# A helical minibinder on a glycosyltransferase-like domain

The starting design is a 66-residue minibinder of two helices joined by an acidic loop. It lies across a glycosyltransferase subfamily 4-like N-terminal domain-containing protein from a marine sediment metagenome. All structures and binding effects described here, however plausible, are computed predictions rather than measurements.

Target sequence: MKLKPGDFLVNINRGKDPWAVLRRWASGPYSHCFLYMGVLRLGATRYRACAGRMPMIFESYGRGASLRLLSERYGQKVVVMRLNKYRGRIPKVLREAIKLASDPQSHYDYYVIATHIIPWLILQKLHIPVPLKYHRNKLLVCGEACAEVFWRAGIEVVPKDIVPMPGDFVTGSDLLEEVGQGELAEEWV

Starting binder sequence: QKYTKEEVEEMLDKAQDAFVDAWLKHLEASNDGDDDDDDLEDAQEDFIDKLEDFVIMLALYAAKNQ

This is the structural model for those sequences.
């Protein structure tokens, strides 16, 4: 499967232990969601390997909206949703995601800038290639920021009068279609 | 040298807009299947310049809101 910028990914709780089954019935099978932004290439040249390929995602959790690395989510089971119309607006969707994640008057998270981009700039000065890959974690919740990004781009992927849950994007949207499911992997970029 | 809170907020808004536009252009150049180094390198340089400007304005904004 190949991800395209603008694809919307939703984590699937498919654990087989009794507690995972209980959580699914209590809170639904979908635990988190995020927007694939595409790859940011740092330091690439024709005669050098692309040392700083940063496949980016937009997500919101405890600290607010942020841009993160897709590699933090590798190994997680996801369903991939894709716009079935308005695909010409995807650049605006990406623009609104960056804008919301960088808004200084809201809760924001400069994690990627502080931990990857700035260190890459320093190491580029020393000509050391930096693999900007994967670090493992888990997360919960928040469809509201992701929905807001689409709404600001003029795309009502979920109704504006609800609090969007991750599952609403999978089963409750006429504008998103499922492209596939699986364990998120580097090969999808 | 000394700026009002309103002036710093306006400067920050402009720096953010420029940074967002530069990030998007860099992202688009990064996802182009063509490995044209000149376009990607230009977008990267602009992204770095706008990032630096934005970080400076963030620092000024933080100082005015203590």
């Amino acid at each position: 499967m190949k991800l395209k910028p603008g694809d919307f990914l939703v984590n699937i709780n498919r654990g087989k232990d009794p507690w995972a089954v209980l959580r699914r019935w209590a809170s639904g099978p979908y635990s988190h969601c995020f927007l694939y932004m595409g790859v940011l290439r740092l330091g690439a040249t024709r005669y050098r390997a692309c040392a700083g390929r940063m496949p980016m995602i937009f997500e919101s959790y405890g600290r607010g909206a942020s841009l993160r690395l897709l590699s933090e989510r590798y190994g997680q089971k996801v369903v991939v949703m894709r716009l079935n119309k308005y695909r010409g607006r995807i650049p605006k969707v990406l623009r609104e995601a960056i804008k919301l994640a960088s808004d200084p008057q809201s809760h924001y998270d400069y994690y990627v800038i502080a931990t990857h981009i700035i260190p890459w700039l320093i190491l580029q000065k020393l000509h050391i290639p930096v693999p900007l890959k994967y670090h493992r974690n888990k997360l919960l919740v928040c469809g509201e920021a992701c929905a807001e990004v689409f709404w600001r781009a003029g795309i009502e992927v979920v109704p504006k009068d609800i609090v969007p849950m991750p599952g609403d994007f999978v089963t409750g949207s006429d504008l998103l279609e499922e492209v596939g499911q699986g364990e998120l992997a580097e090969e999808w970029v | 040298q000394k700026y009002t809170k309103e002036e710093v907020e306006e400067m920050l808004d402009k720096a953010q807009d420029a940074f967002v536009d530069a990030w998007l252009k860099h992202l688009e150049a990064s996802n182009d299947g063509d490995d044209d180094d000149d376009d990607l390198e230009d977008a990267q340089e602009d992204f770095i310049d706008k990032l630096e400007d934005f970080v400076i304005m963030l620092a000024l904004y933080a100082a005015k809101n203590q």

Binder helix 1 runs along the target's helical surface from Pro104 to Leu94, then reaches a strand containing Gly38 to Leu42. Helix 2 returns alongside, touching target Leu42, Ile113, Ile117 and Leu121. Each trial makes substitutions in the best design so far, called the parent, and is compared with it.

## Polar anchors and their neighbours

Assuming the binder acquires Leu12Tyr + Asp21Asn, the complex is predicted to be less stable. In the parent, Leu12 rests against target Pro104 and Asp21 forms a salt bridge with target Arg95. Tyrosine adds bulk and asparagine removes the charge. Either could matter, but the variant has no reliable modelled placement in which to check.

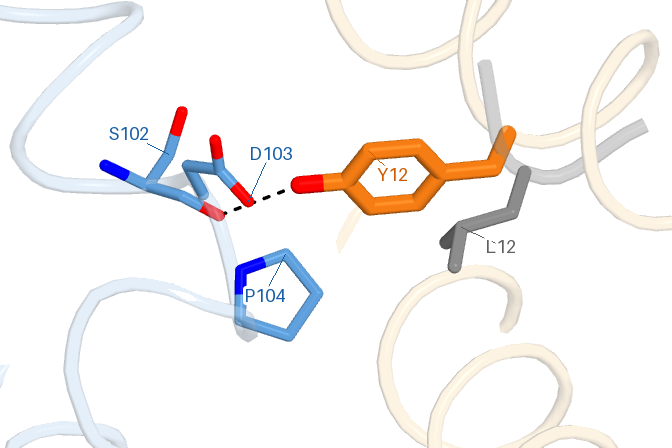
Leu12Tyr near target Ser102, Asp103 and Pro104, with the old side chain gray, the new one orange and target residues blue. Only one of the repeated predictions is pictured each time, with dashes for its possible hydrogen bonds; the text counts only contacts that most of the models share.

The next trial makes Gln16Tyr + His26Ile + Leu40Asp, and the predicted hold on the target is far looser. Binder Gln16 hydrogen-bonds to target Ser102 and the Lys99 backbone, His26 bonds to the backbone of target Arg41, and the binder's Leu40 leans on that same arginine. The substitutions disturb both ends of the interface, and their effects cannot be separated.

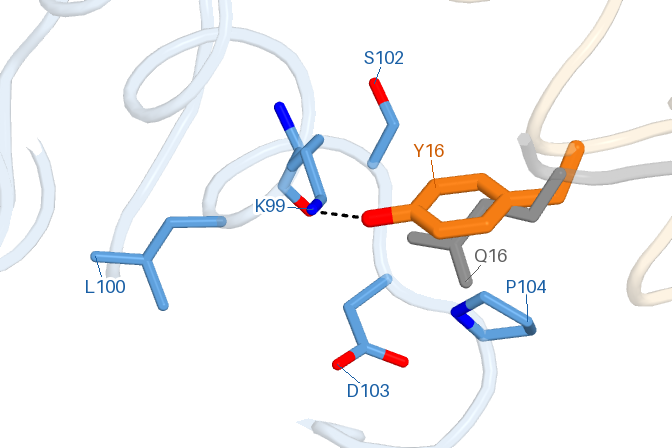
Gln16Tyr beside target residues Lys99 to Pro104.

With Ser30Gln + Phe54Trp, the binder is expected to bind much less readily. Ser30 lies against target Leu40 and Arg41, bonding to the latter's backbone, while binder Phe54 touches target Ser102. Both replacements are larger, so crowding is a reasonable inference, although the variant cannot be placed with confidence.

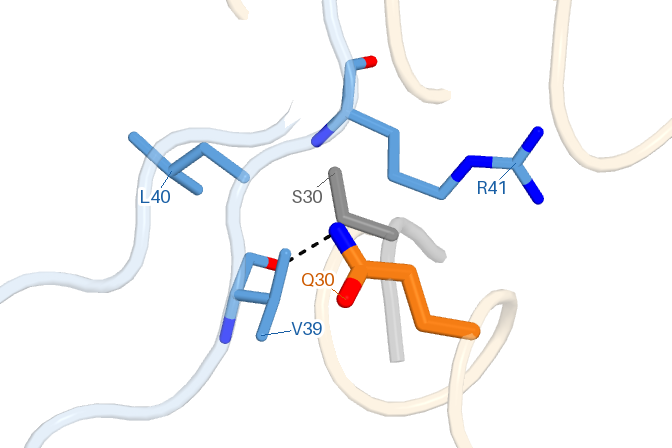
Ser30Gln beside target Val39, Leu40 and Arg41.

Gln16Met + Leu40Ile + Tyr61Phe hurts predicted binding. Methionine has roughly the reach of glutamine but lacks the amide that bonds to target Lys99 and Ser102. That seems the likeliest cost, since the change at binder position 40 is conservative and Tyr61 only grazes target Gln105, but no trustworthy pose supports the inference.

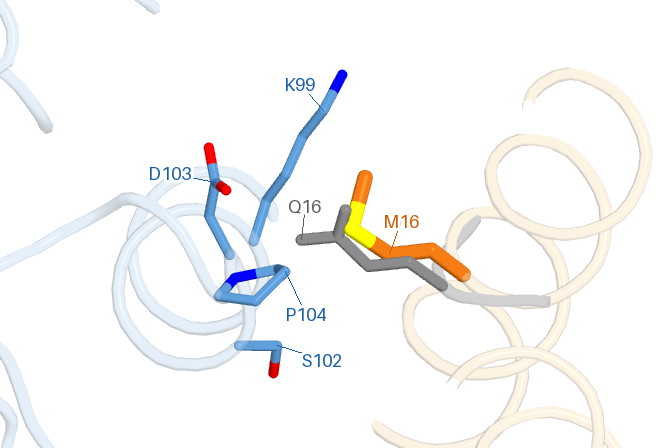
Gln16Met near target Lys99, Ser102, Asp103 and Pro104.

## The hydrophobic face

If the binder takes on Leu40Lys + Phe47Val + Leu51Ala, the modelled complex becomes far less stable. Binder Phe47 covers target Leu40 and Ile117, and Leu51 meets target Ile113. Shrinking both probably leaves this nonpolar surface poorly filled, while the lysine brings a positive charge near target Arg41. The variant finds no convincing position on the target.

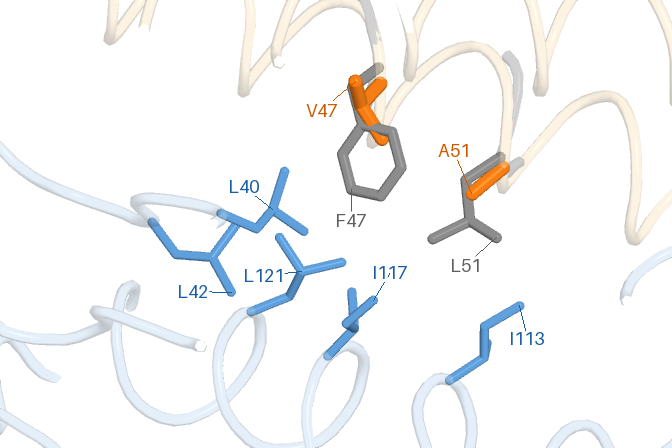
Phe47Val + Leu51Ala, laid onto the parent's pose, near target Leu40, Ile113, Ile117 and Leu121.

The single substitution Leu27Val loosens the predicted hold. Binder Leu27 lies over Gly38, Val39 and Leu40 of the target strand. Valine is also hydrophobic but has one carbon fewer, which suggests that this site needs a certain volume, though the variant's own contacts remain uncertain.

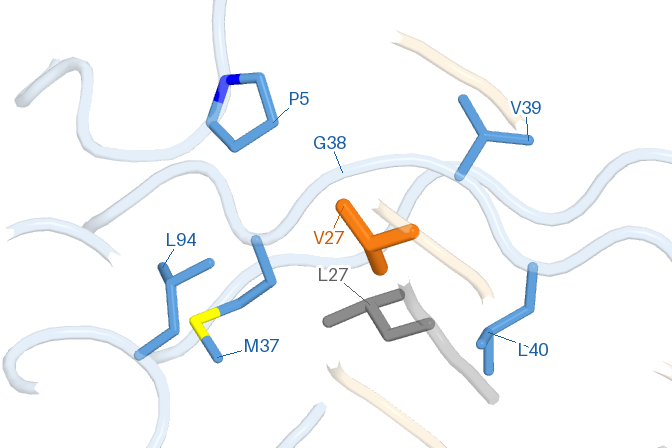
Leu27Val among target Met37, Gly38, Val39, Leu40 and Leu94.

Carrying Leu12Val + Phe54Gly, the binder is predicted to engage the target far less readily, and no dependable pose emerges. The original side chains touch target Pro104 and Ser102, respectively. Both are cut back, and glycine may additionally destabilize helix 2 by making its backbone more flexible.

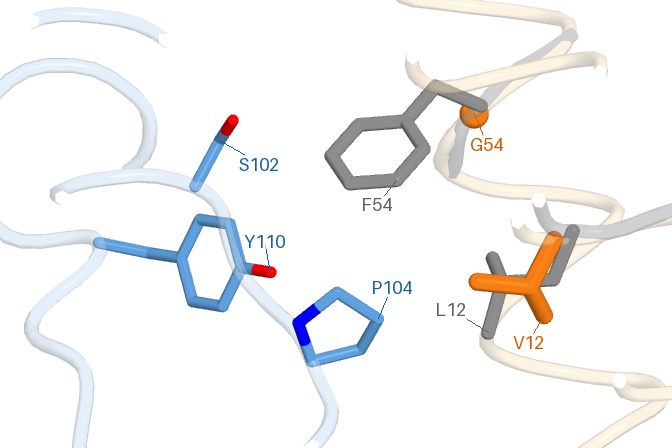
Phe54Gly + Leu12Val, laid onto the parent's pose, near target Ser102, Pro104 and Tyr110.

Trp23Met helps predicted binding, and this variant becomes the parent. The tryptophan touches target Leu40, Leu67, Ile98 and Ile113, whereas methionine keeps only Leu67 and Ile98. Binder Phe19 also shifts from target Ile113 to Ser102. The gain is not explained by added contact; perhaps a flexible hydrophobic chain lets the helix settle better than a rigid double ring does.

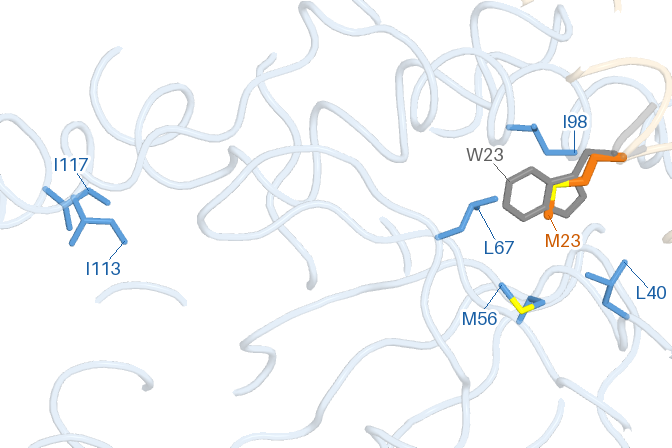
Trp23Met among target Leu40, Leu67, Ile98 and Ile113.

Should the binder acquire Ser30Arg + Leu58Arg, the complex is expected to be far less stable. One arginine replaces the small serine beside target Arg41, and the other replaces a leucine resting on target Pro104. Crowding, like-charge repulsion and lost hydrophobic contact are all possible, with no credible pose to distinguish them.

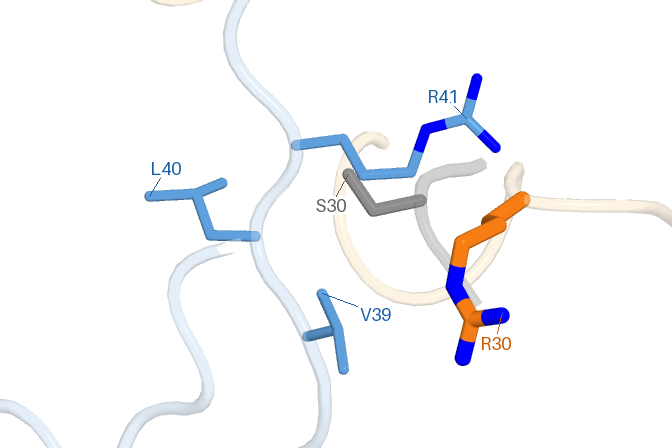
Ser30Arg next to target Val39, Leu40 and Arg41.

The change to Leu12Met + Leu27Met + Ile48Leu gives a looser computed hold. Yet Met12 sits more fully against target Pro104, and Met27 reaches target Met37, Gly38 and Met56 as well as the Leu40 it already touched. Binder Leu48 meets target Thr45, and Glu52 gains a salt bridge to target Arg46. These richer contacts do not account for the loss.

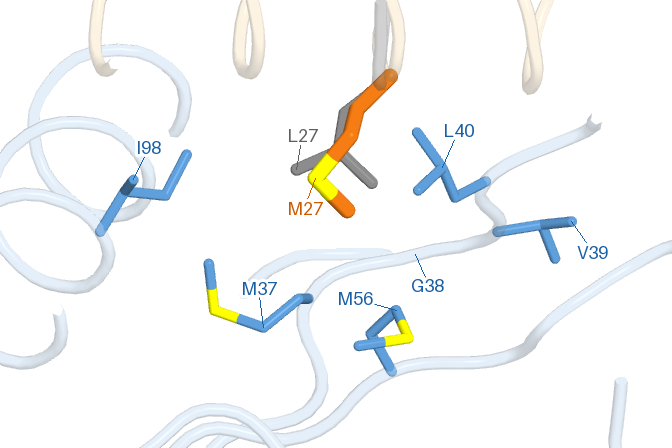
Leu27Met near target Met37, Gly38, Leu40 and Met56.

With Gln16Ser + Met23Val, the binder is predicted to bind much less readily, and its placement becomes uncertain. Serine is polar but may be too short to reproduce the bonds from Gln16 to target Lys99 and Ser102. Valine may likewise fall short of target Leu67 and Ile98, so the benefit of methionine need not extend to still smaller residues.

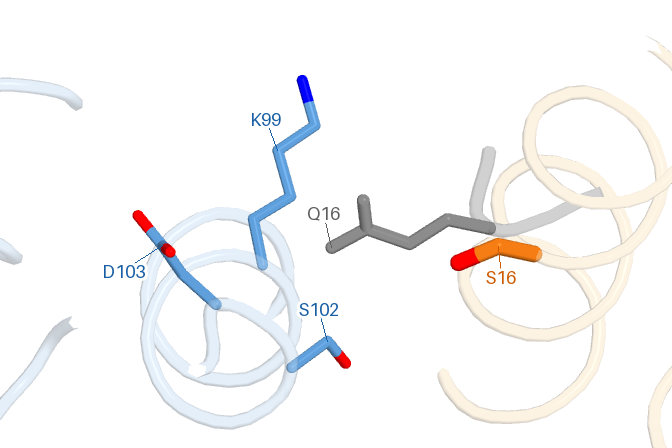
Gln16Ser beside target Lys99, Ser102 and Asp103.

## The target strand and adjoining surfaces

Asp17Glu + His26Phe + Gln44Glu improves predicted binding, and all three pass into the new parent. Binder Phe26 gives up the histidine's hydrogen bond but spreads over target Leu40, Arg41 and Leu42, a broad surface suited to a nonpolar ring. Glu44 keeps the bond to the target's Gly43 backbone and adds one to Thr45, while Glu17 has no consistent partner in this model. Binder Leu27 also gains target Met37 and Gly38, and the Ser30 backbone bonds to target Arg41. The credit belongs to the set as a whole.

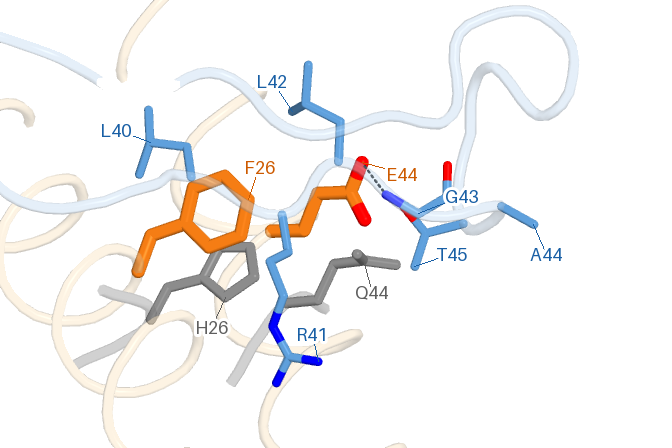
Gln44Glu + His26Phe along target residues Leu40 to Thr45.

Assuming the binder acquires Leu27Ile, the complex should be about as stable as before in the prediction, so leucine stays. Isoleucine retains target Met37 but loses Gly38 and Leu40. Its tolerance suggests that the earlier difficulty with valine reflects size more than branching near the backbone, although the parents differ.

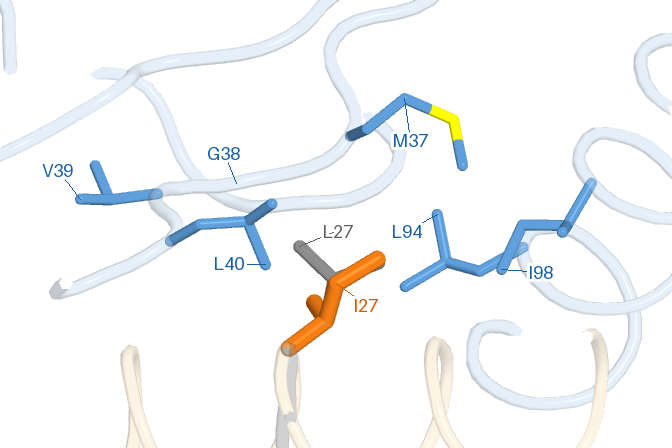
Leu27Ile among target Met37, Gly38, Leu40 and Leu94.

Leu24Tyr + Ser30Gln + Ala62Glu makes the modelled hold far looser. Tyr24 keeps the leucine's partners, target Pro91, Leu94 and Arg95, and position 62 stays clear of the target. Gln30 still bonds to the target's Arg41 backbone, but loses Val39 and the bond made by its own backbone. Binder Phe26 and Leu40 also let go of target Arg41, and Ile48 of Arg46. The longer side chain may be wedging the binder off the strand, though it is not tested alone.

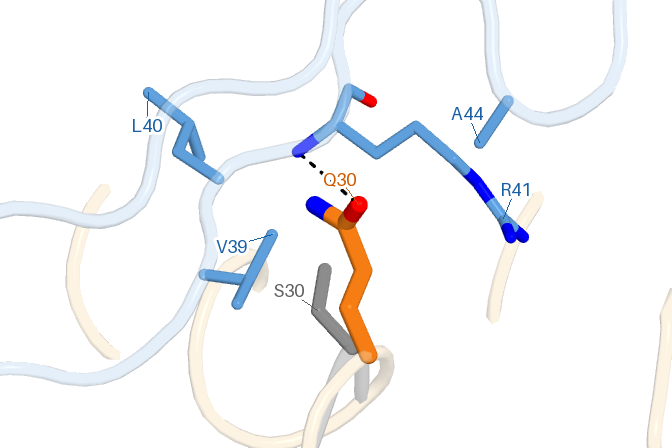
Ser30Gln near target Val39, Leu40, Arg41 and Ala44.

## The rim and the connecting loop

Bearing Gln16His + Asp35Val, the binder is expected to bind more readily, and both substitutions are carried forward. His16 preserves the hydrogen bonds to target Ser102 and the Lys99 backbone, and now also lies against Lys99. A compact polar ring may combine bonding and fit in a way that tyrosine, methionine and serine cannot. Val35, in the binder's loop, only brushes target Arg41, as the aspartate did, but its contribution cannot be excluded.

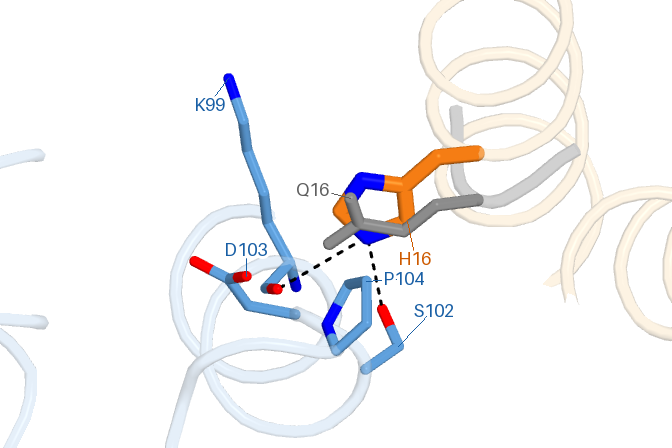
Gln16His beside target Lys99, Ser102, Asp103 and Pro104.

Leu27Ala + Ser30Ala badly hurts predicted binding and leaves the binder without a well-defined position. Ala27 is probably too small to cover target Met37, Gly38 and Leu40, and Ala30 has no hydroxyl to offer the Arg41 backbone. Together they remove much of the side-chain support on the strand.

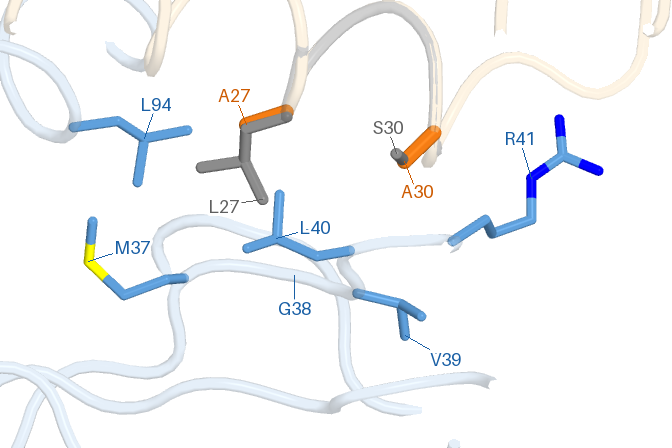
Leu27Ala + Ser30Ala, laid onto the parent's pose, near target Met37 to Arg41 and Leu94.

If the binder gains Glu28Leu + Tyr61Trp, the computed complex is more stable, and the variant becomes the parent. Leu28 settles against target Pro91, which the glutamate hardly reached, and binder Leu27 picks up target Leu94. Trp61 remains marginal, skimming target Pro104 instead of Gln105. The wider hydrophobic patch is a plausible cause, though the two substitutions are not separated.

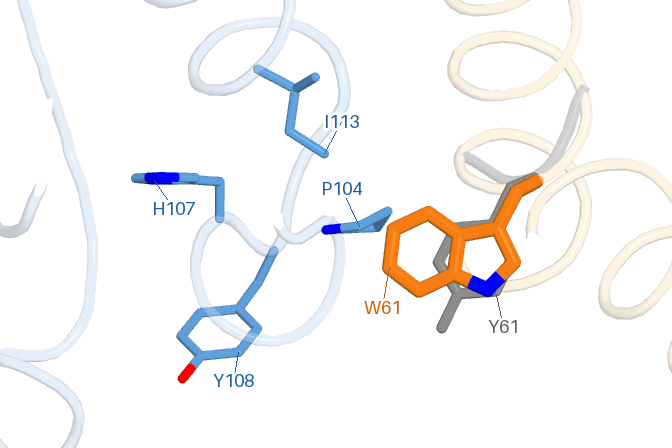
Tyr61Trp, with the old binder laid onto the new pose, near target Pro104, His107, Tyr108 and Ile113.

The change Asp37Glu leaves the predicted hold essentially neither tighter nor looser, and the parent is retained. The longer side chain forms a salt bridge with target Arg41, where the aspartate had no lasting contact. Such a pair may gain little over each charge interacting with water.

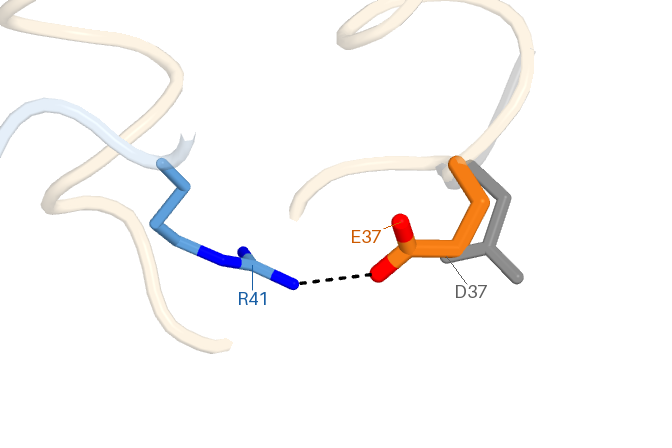
Asp37Glu beside target Arg41.

## What the target asks of a binder

The best design carries Gln16His + Asp17Glu + Trp23Met + His26Phe + Glu28Leu + Asp35Val + Gln44Glu + Tyr61Trp. It is predicted to bind far better than the starting design, through a confidently modelled interface.

Final binder sequence: QKYTKEEVEEMLDKAHEAFVDAMLKFLLASNDGDVDDDDLEDAEEDFIDKLEDFVIMLALWAAKNQ

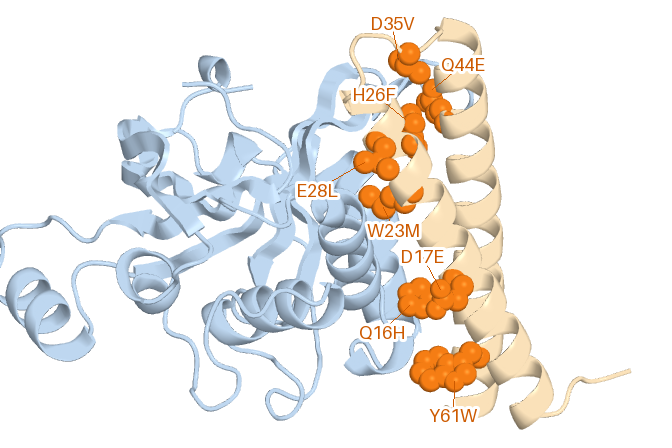
The final complex, with the target pale blue, the binder pale orange and side chains that differ from the start as orange spheres.

The predictions favor a fitted hydrophobic face on helix 1. Methionine at binder position 23 meets target Leu67 and Ile98, leucine or isoleucine at 27 lies by target Met37, and Val20 and Leu24 cover the target helix. Only positions 23 and 27 on this face are tested singly; phenylalanine at 26 and leucine at 28 are supported as members of successful combinations.

Polar anchors flank this face. The models favor histidine at binder position 16, bonding to target Ser102, and the small serine at 30, which joins Asn31 in bonding to the backbone of the target strand. Binder Glu44 bonds to the target's Gly43 backbone. In the final model, binder Glu17 and Asp21 pair with target Arg95, Glu17 also with Lys99, and Glu45, Asp49 and Glu52 with Arg46.

The predictions argue against replacing Ser30, shortening the side chains at 16, 23 or 27, stripping the hydrophobic residues at 47, 51, 54 and 58, and placing positive charge near target Arg41, although most of these warnings rest on combined substitutions. They favor side chains of the appropriate size and chemistry over extra contacts or salt bridges for their own sake.